Client: The target is a GIY-YIG nuclease family protein from Lactobacillaceae.

Target sequence: MASNVKHFYMYVLRCGDGSFYGGYTTNLKHRIEQHQSGRGAKYTKSHQPVELIYNEEFNTKSEALKAEYAFKHQSRSAKEQYLKKHNVSLN

Starting minibinder sequence: QQQIQQLKKQIEQYFEQADDDDEEATTLQRLYYAAEDGNFDVEFDDEEDQKVNKKFKKALKGKSKEEKKITWLKLILKQLKKLLKRKKKKQ

Folding the sequences together gives this model.
């Protein structure tokens, strides 16, 4: 029996100006390539280059989107604290 | 309060029925979490997402905070019902 396992990711990019971009995808590699080629989002296109610095896999789409929302809608300080908590080096 | 919870329950049931890769459903789910946060000034980078957001914001003009949340949830539910109807017809 073939398995169609779905993956639900929240991810964080560091942009060229040092800002963070949070996103959601079911295909992490493909989405990062889109961003790096300037085809991912308006924000990342104008803030190149971008680098994947964090991702988190969830069991459901709902959990991943909730995590995406929570990351995107907090202060820079809170974003840094979250990333440091998950062992992401910020400098 | 009770109306909001009934709307939320219906919306969540429809999200479970939507294809995980459905971009329209994903947009609506992002709007749903913005509503839970009380954030009706959400902005989107994607042109299609921004079109939906613009229609939602237009419907909120002149409404109280409580009316905004109810209106927003009703719009999400309406669009989800339309989306799933179209998907059923194409199967």
């Amino acid at each position: 029996m073939a398995s169609n396992v779905k993956h639900f990711y929240m991810y964080v990019l560091r942009c060229g100006d040092g800002s963070f971009y949070g996103g959601y995808t079911t295909n992490l590699k493909h989405r990062i390539e889109q961003h790096q080629s300037g085809r991912g989002a308006k924000y990342t296109k104008s803030h190149q280059p971008v680098e994947l610095i964090y991702n988190e896999e969830f069991n459901t789409k709902s959990e991943a989107l909730k995590a995406e929302y929570a990351f995107k809608h907090q202060s820079r300080s809170a974003k840094e604290q979250y990333l440091k908590k998950h062992n992401v080096s910020l400098n | 309060q009770q109306q909001i919870q009934q709307l939320k329950k219906q919306i969540e049931q429809y999200f479970e029925q939507a294809d995980d890769d459905d971009e329209e459903a994903t947009t609506l789910q992002r709007l749903y979490y913005a509503a839970e946060d009380g954030n009706f000034d959400v902005e989107f980078d994607d042109e299609e997402d921004q079109k939906v957001n613009k229609k939602f914001k237009k419907a909120l003009k002149g409404k109280s905070k409580e009316e905004k949340k109810i209106t927003w949830l009703k719009l999400i539910l309406k669009q989800l019902k339309k989306l799933l109807k179209r998907k059923k017809k194409k199967q």

Consultant: Every structure here, and every gain, loss or tie in binding, is a computational estimate rather than a measurement.

Client: In the binder, Q29 hydrogen-bonds to target S62 and rests against target L65, while D45 touches target A41. How is the Q29A plus D45A variant classified in the predictions?

Consultant: Affinity-reducing, so the starting design remains the running best. Binder A29 still meets target L65 but cannot form the side-chain hydrogen bond, and A45 loses contact. The binder shifts, and its D20 and D21 give up their original contacts. Either substitution could be responsible.

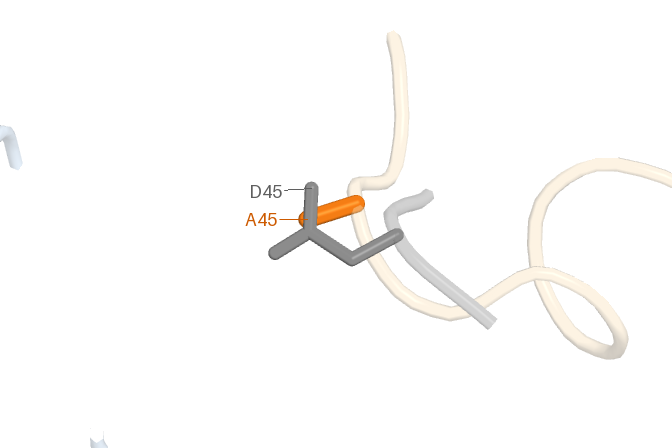
D45A, with the old binder overlaid on the new pose and no target residue near enough to draw; close-ups show old side chains in gray, new ones in orange and target residues in blue. In every panel, a dashed line is a polar contact in that particular model; the description keeps to bonds found in a majority of the models.

Client: Y33, on the binder's second helix, lies against L65, K66 and Y69 on a target helix. What is the expected outcome of Y33L?

Consultant: Binding is likely improved, and this variant becomes the running best. Binder L33 meets the same residues, so a smaller aliphatic side chain may fit this largely nonpolar patch better than a ring. Elsewhere, binder D45 trades target A41 for a salt bridge to K72, and binder Q29 loses its hydrogen bond.

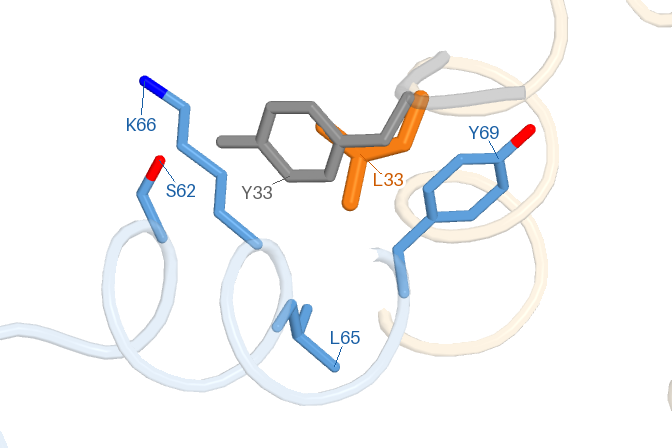
Y33L beside target S62, L65, K66 and Y69.

Client: Could L33I, at that same contact with target L65, K66 and Y69, tighten the predicted hold?

Consultant: Yes, the modelled hold is tighter, and L33I is carried forward. The side chain keeps its partners, and binder N39 makes a hydrogen bond to target Y69. Isoleucine branches closer to the backbone than leucine, which may fill the space between the helices more snugly.

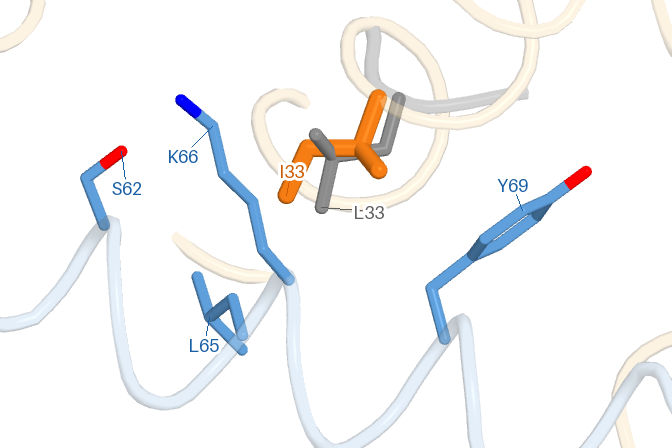
L33I with target S62, L65, K66 and Y69.

Client: Binder R30 leans on target L65 and forms a salt bridge with E68, while binder A34 just grazes target Y69. How would you classify R30K with A34S?

Consultant: As affinity-reducing in the prediction, so neither is kept. Binder K30 retains target L65 but loses the salt bridge, and S34 settles against target Y69. Lysine preserves the charge but lacks arginine's reach and broad hydrogen-bonding tip. That may explain the loss, though serine, less favorable in helices than alanine, could contribute.

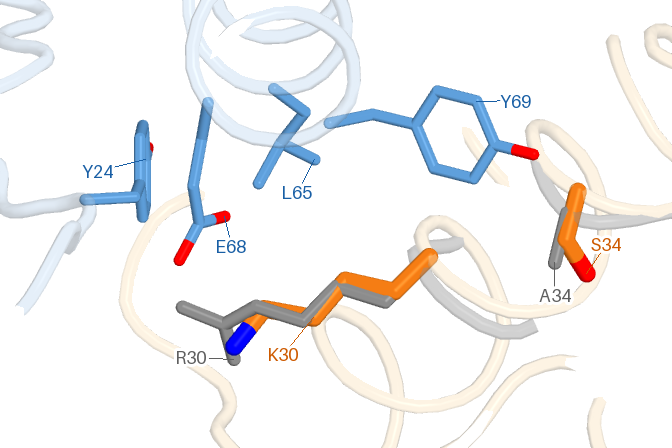
R30K and A34S with target Y24, L65, E68 and Y69.

Client: Binder T26 nestles against target Y24, K61 and L65, hydrogen-bonding to K61. Binder D45 now touches target Y21 and Y43 and pairs with K72. What is expected from T26W with D45E?

Consultant: Binding is likely impaired, and the running best stands. Binder E45 preserves the aspartate's contacts. Binder W26 touches target Y24 and the target's own T26, but leaves K61 and L65. I suspect tryptophan is too bulky for the threonine's niche, though the pairing prevents a firm assignment.

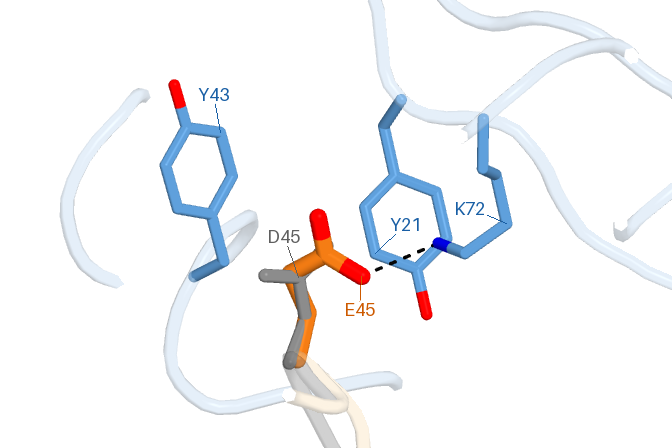
D45E with target Y21, Y43 and K72.

Client: Binder Y14 has no lasting contact with the target, while binder D37 touches and hydrogen-bonds to target Y69. Could Y14L with D37A strengthen the modelled grip?

Consultant: No, the predicted hold stays similar, and the pair is not adopted. Binder L14 also stays off the target, and A37 touches target Y69 without the hydrogen bond. That bond may be worth little, unless the substitutions offset each other.

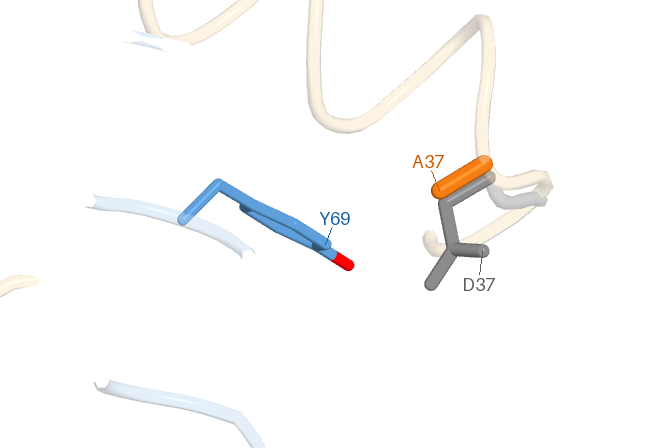
D37A next to target Y69.

Client: Take binder T26 again, against target Y24, K61 and L65, and binder D45, by target Y21, Y43 and K72. Which class does T26A with D45Y fall into?

Consultant: Strongly affinity-reducing, by prediction, so it is dropped. Binder A26 loses its hold on the target, Y45 moves to target H73 and Q74, and the binder repositions, breaking its D21 salt bridge to target K6. Alanine may be too small to anchor the helix, or tyrosine may pull the loop out of place.

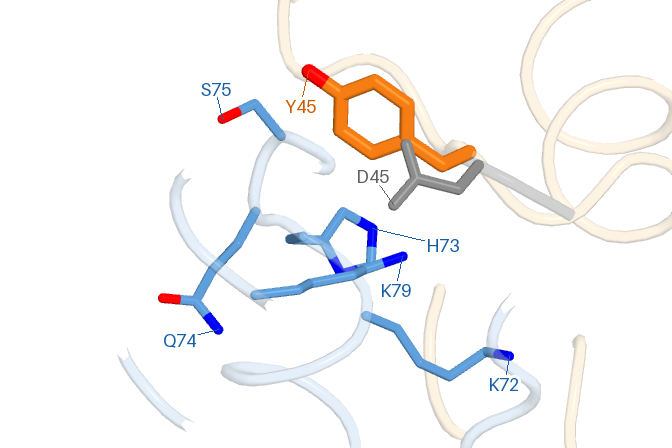
D45Y near target K72, H73, Q74, S75 and K79, with the old binder overlaid on the new pose.

Client: L60, in the binder's third helix, makes no consistent target contact. What outcome do you expect for L60I?

Consultant: Binding is likely comparable, leaving the running best unchanged. Binder I60 stays clear of the target too, and the fold seems to tolerate either hydrophobic side chain.

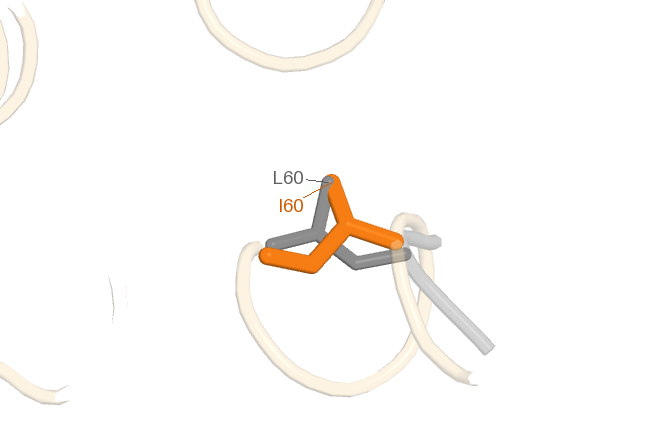
L60I, with no target residue close enough to draw.

Client: Binder Q29 currently rests on target L65. Could Q29F give a tighter computed hold?

Consultant: No, the predicted hold is looser, so glutamine stays. Binder F29 touches target S62 as well as L65, but added contact need not help. A rigid nonpolar ring may sit poorly beside the serine's hydroxyl, where a flexible polar side chain can adapt.

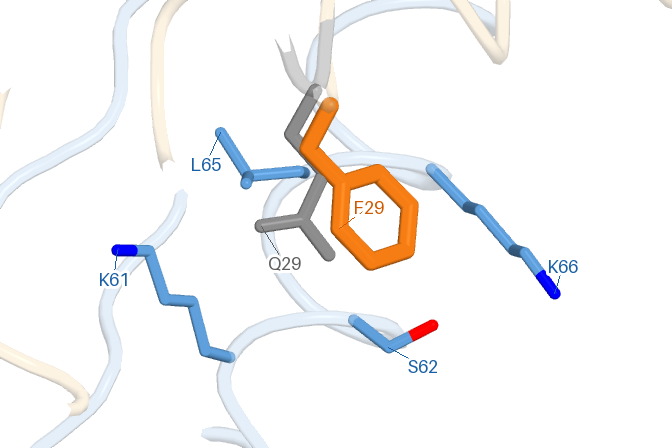
Q29F among target K61, S62, L65 and K66.

Client: Binder T26 hydrogen-bonds to target K61 beside Y24 and L65, and binder D37 to target Y69. How do the predictions classify T26F with D37F?

Consultant: As sharply affinity-reducing, and both are discarded. The variant has no reliable modelled placement, so there are no new contacts to read. Both substitutions replace a small hydrogen-bonding group with a large ring. Crowding at binder position 26 would agree with the tryptophan variant, but D37F may matter too.

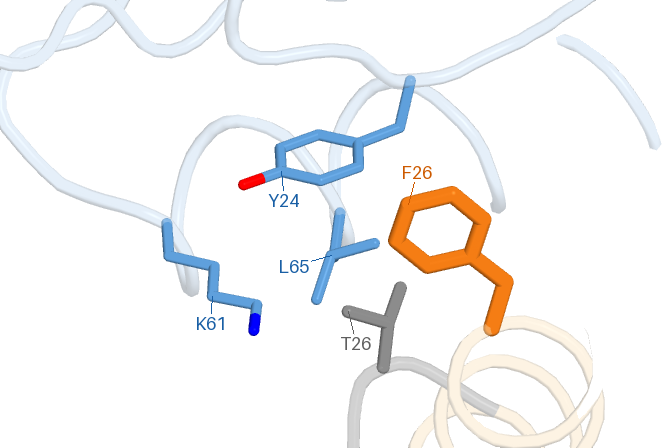
T26F with target Y24, K61 and L65.

Client: Neither T27 in the binder's second helix nor K63 in one of its loops holds a target contact. What is expected of T27S with K63L?

Consultant: Likely comparable binding, so they are not carried forward. Both new residues remain away from the target, which probably explains the tie. Binder A34 comes against target Y69 without evident benefit.

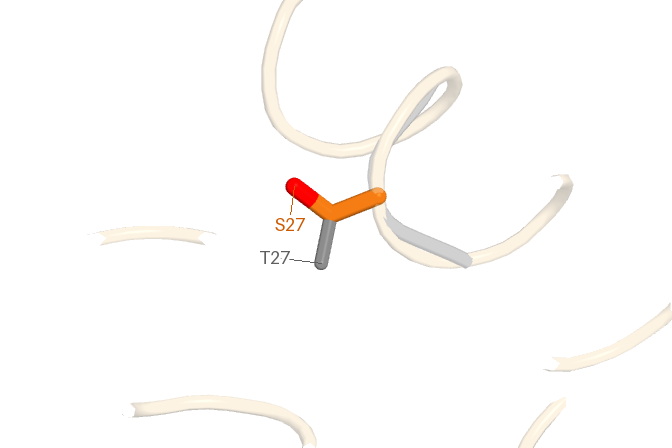
T27S, with no target residue within drawing range.

Client: Could D37A alone, replacing the binder aspartate that touches and hydrogen-bonds to target Y69, tighten the modelled hold?

Consultant: No, the computed hold stays similar, and the running best keeps D37. Alanine still touches target Y69. With the substitution isolated, the hydrogen bond looks dispensable, perhaps because water can satisfy these polar groups about as well.

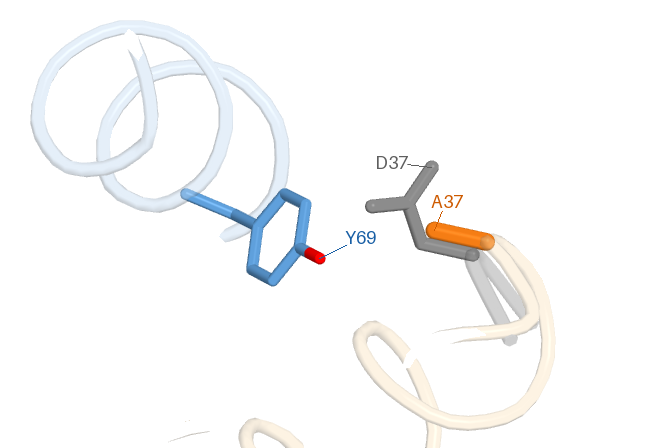
The lone D37A substitution beside target Y69.

Client: V52 and L60 both sit in the binder's third helix without sustained target contacts. How would you classify V52L with L60I?

Consultant: Affinity-enhancing in the prediction, and the pair joins the running best. Neither new residue reaches the target. However, binder D45 leaves target Y21 and K72, touches K42, and hydrogen-bonds to the backbone of K42 and Y43. Altered packing inside the binder may reposition that loop. Since L60I alone is neutral, V52L probably matters, by itself or in combination.

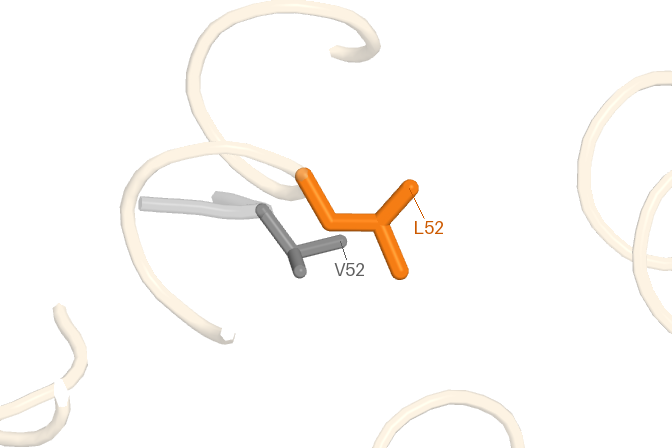
V52L, with no target residue near enough to show.

Client: Binder I33 sits against target L65, K66 and Y69. Compared with the running best, what is expected from I33A?

Consultant: Binding is likely much impaired, so isoleucine stays. Binder A33 reaches only target Y69, and binder D45 loses its backbone hydrogen bonds. A methyl group probably leaves a gap over target L65 and K66. Taken with tyrosine and leucine, this suggests the site prefers a medium-sized hydrophobic side chain.

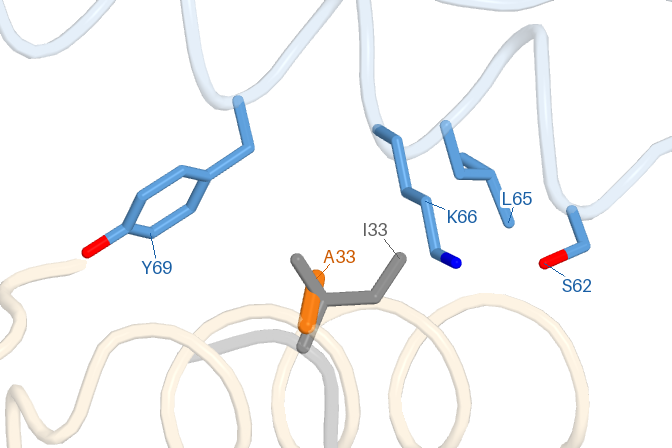
I33A facing target S62, L65, K66 and Y69.

Client: Could Q29P, where the binder's second helix meets target L65, firm up the predicted hold?

Consultant: No, the modelled hold is far looser, and the variant is set aside. It yields no trustworthy arrangement on the target. Proline lacks the backbone NH needed for helical hydrogen bonding, so it probably distorts the helix carrying binder T26, R30 and I33.

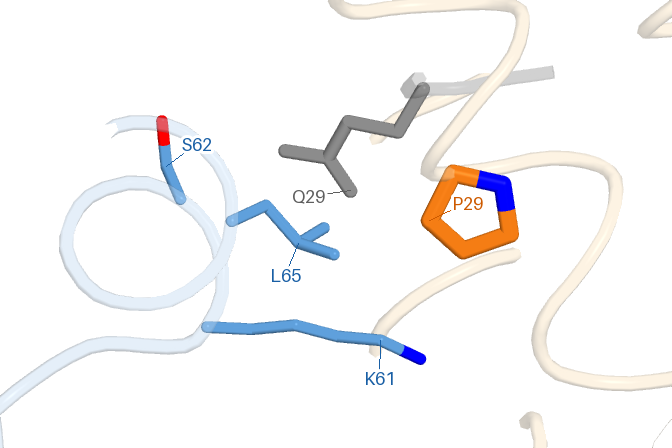
Q29P with target K61, S62 and L65.

Client: Binder Q29 touches target L65, and binder D45 lies along target A41, K42 and Y43, with hydrogen bonds to the backbone there. What is the predicted class of Q29H with D45V?

Consultant: Neutral, so the running best is unchanged. Binder H29 keeps target L65, adds K61 and hydrogen-bonds to S62, while V45 moves to target K72 and H73. Binder I33 and D37 lose interactions with target Y69, and binder D21 swaps target K6 for T26. Gains may balance losses, but neither substitution can be judged separately.

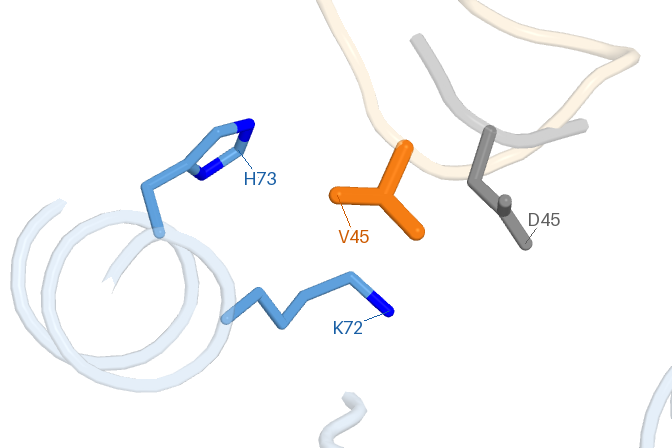
D45V by target K72 and H73, with the old binder overlaid on the new pose.

Client: D20, in a binder loop, touches target F8 and hydrogen-bonds through its backbone to target K61. What outcome is expected for D20W?

Consultant: Binding is likely severely impaired, and aspartate is retained. No dependable complex emerges. Although target F8 might seem to invite an aromatic partner, tryptophan may be too large here. It also removes a negative charge near target K6 and K61.

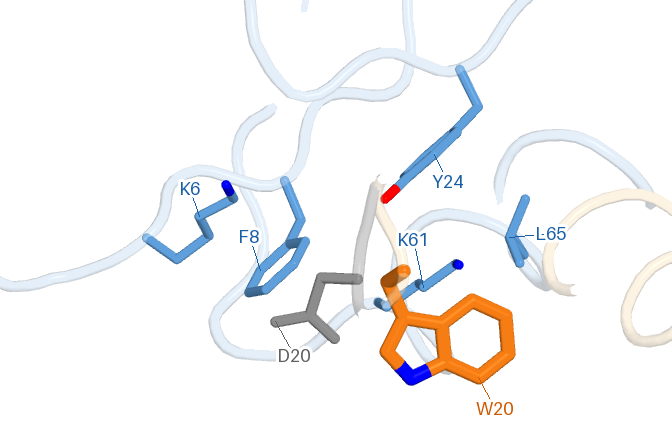
D20W laid onto the earlier design's pose, with target K6, F8, Y24, K61 and L65.

Client: Binder A25 only brushes target K61. Could A25L give a tighter hold in the predictions?

Consultant: No, the predicted hold is looser, so alanine remains. Binder L25 finds no stable target partner, and binder D45 loses its hydrogen bond to the backbone of target Y43. The local contacts do not explain the decline.

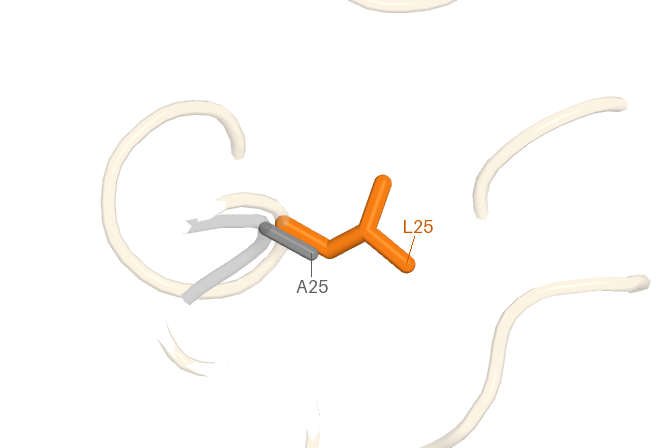
A25L, with no target residue close enough to appear.

Client: E47, in the binder's third helix, makes only glancing contact with target K42. How is E47S classified?

Consultant: Neutral for predicted affinity, and it is not kept. Binder S47 is out of contact, and binder D45 loses its hydrogen bonds to the backbone of target K42 and Y43. The tie cautions against crediting those bonds alone for the gain from V52L with L60I.

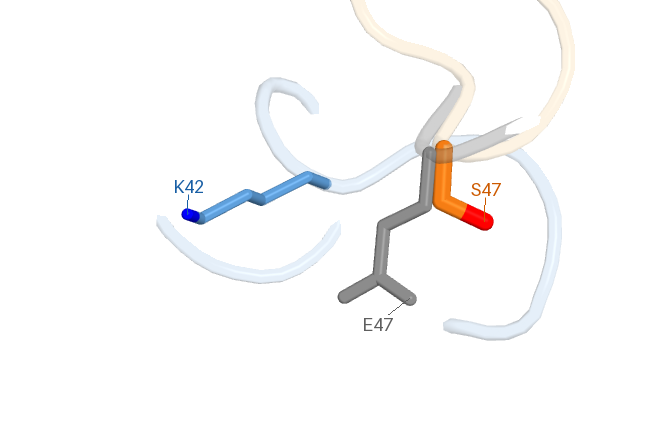
E47S near target K42.

Client: Which design is best overall?

Consultant: The one combining Y33I, reached through leucine, with V52L and L60I. It is predicted to bind far better than the start, with a confidently modelled interface.

Final sequence: QQQIQQLKKQIEQYFEQADDDDEEATTLQRLYIAAEDGNFDVEFDDEEDQKLNKKFKKAIKGKSKEEKKITWLKLILKQLKKLLKRKKKKQ

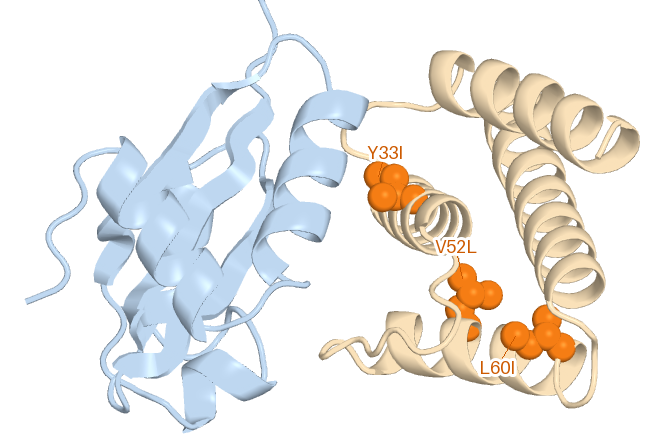
The final complex, with the target pale blue, the binder pale orange and side chains that differ from the start as orange spheres.

Client: What does this target want from a binder?

Consultant: The predictions favor an intact helix laid across target K61, L65 and Y69. Binder position 33 does best with a branched hydrophobic residue: isoleucine ahead of leucine, leucine ahead of tyrosine, and alanine far behind isoleucine. They also favor small, polar T26 at target Y24 and K61, and R30 reaching target E68, though that evidence comes from paired substitutions. Binder position 29 suits glutamine, and possibly histidine.

On the flanks, the favored design places binder D20 and D21 by target F8, K6 and K61, and binder D45 along target A41 to Y43, although the D45 contacts vary among comparable designs. Binder D37 and N39 hydrogen-bond to target Y69, but position 37 tolerates alanine. Away from the interface, binder L52 with I60 is preferred.

In the binder, the predictions argue against proline or phenylalanine at 29, tryptophan at 20, leucine at 25, alanine at 33 and, less certainly, large rings or alanine at 26.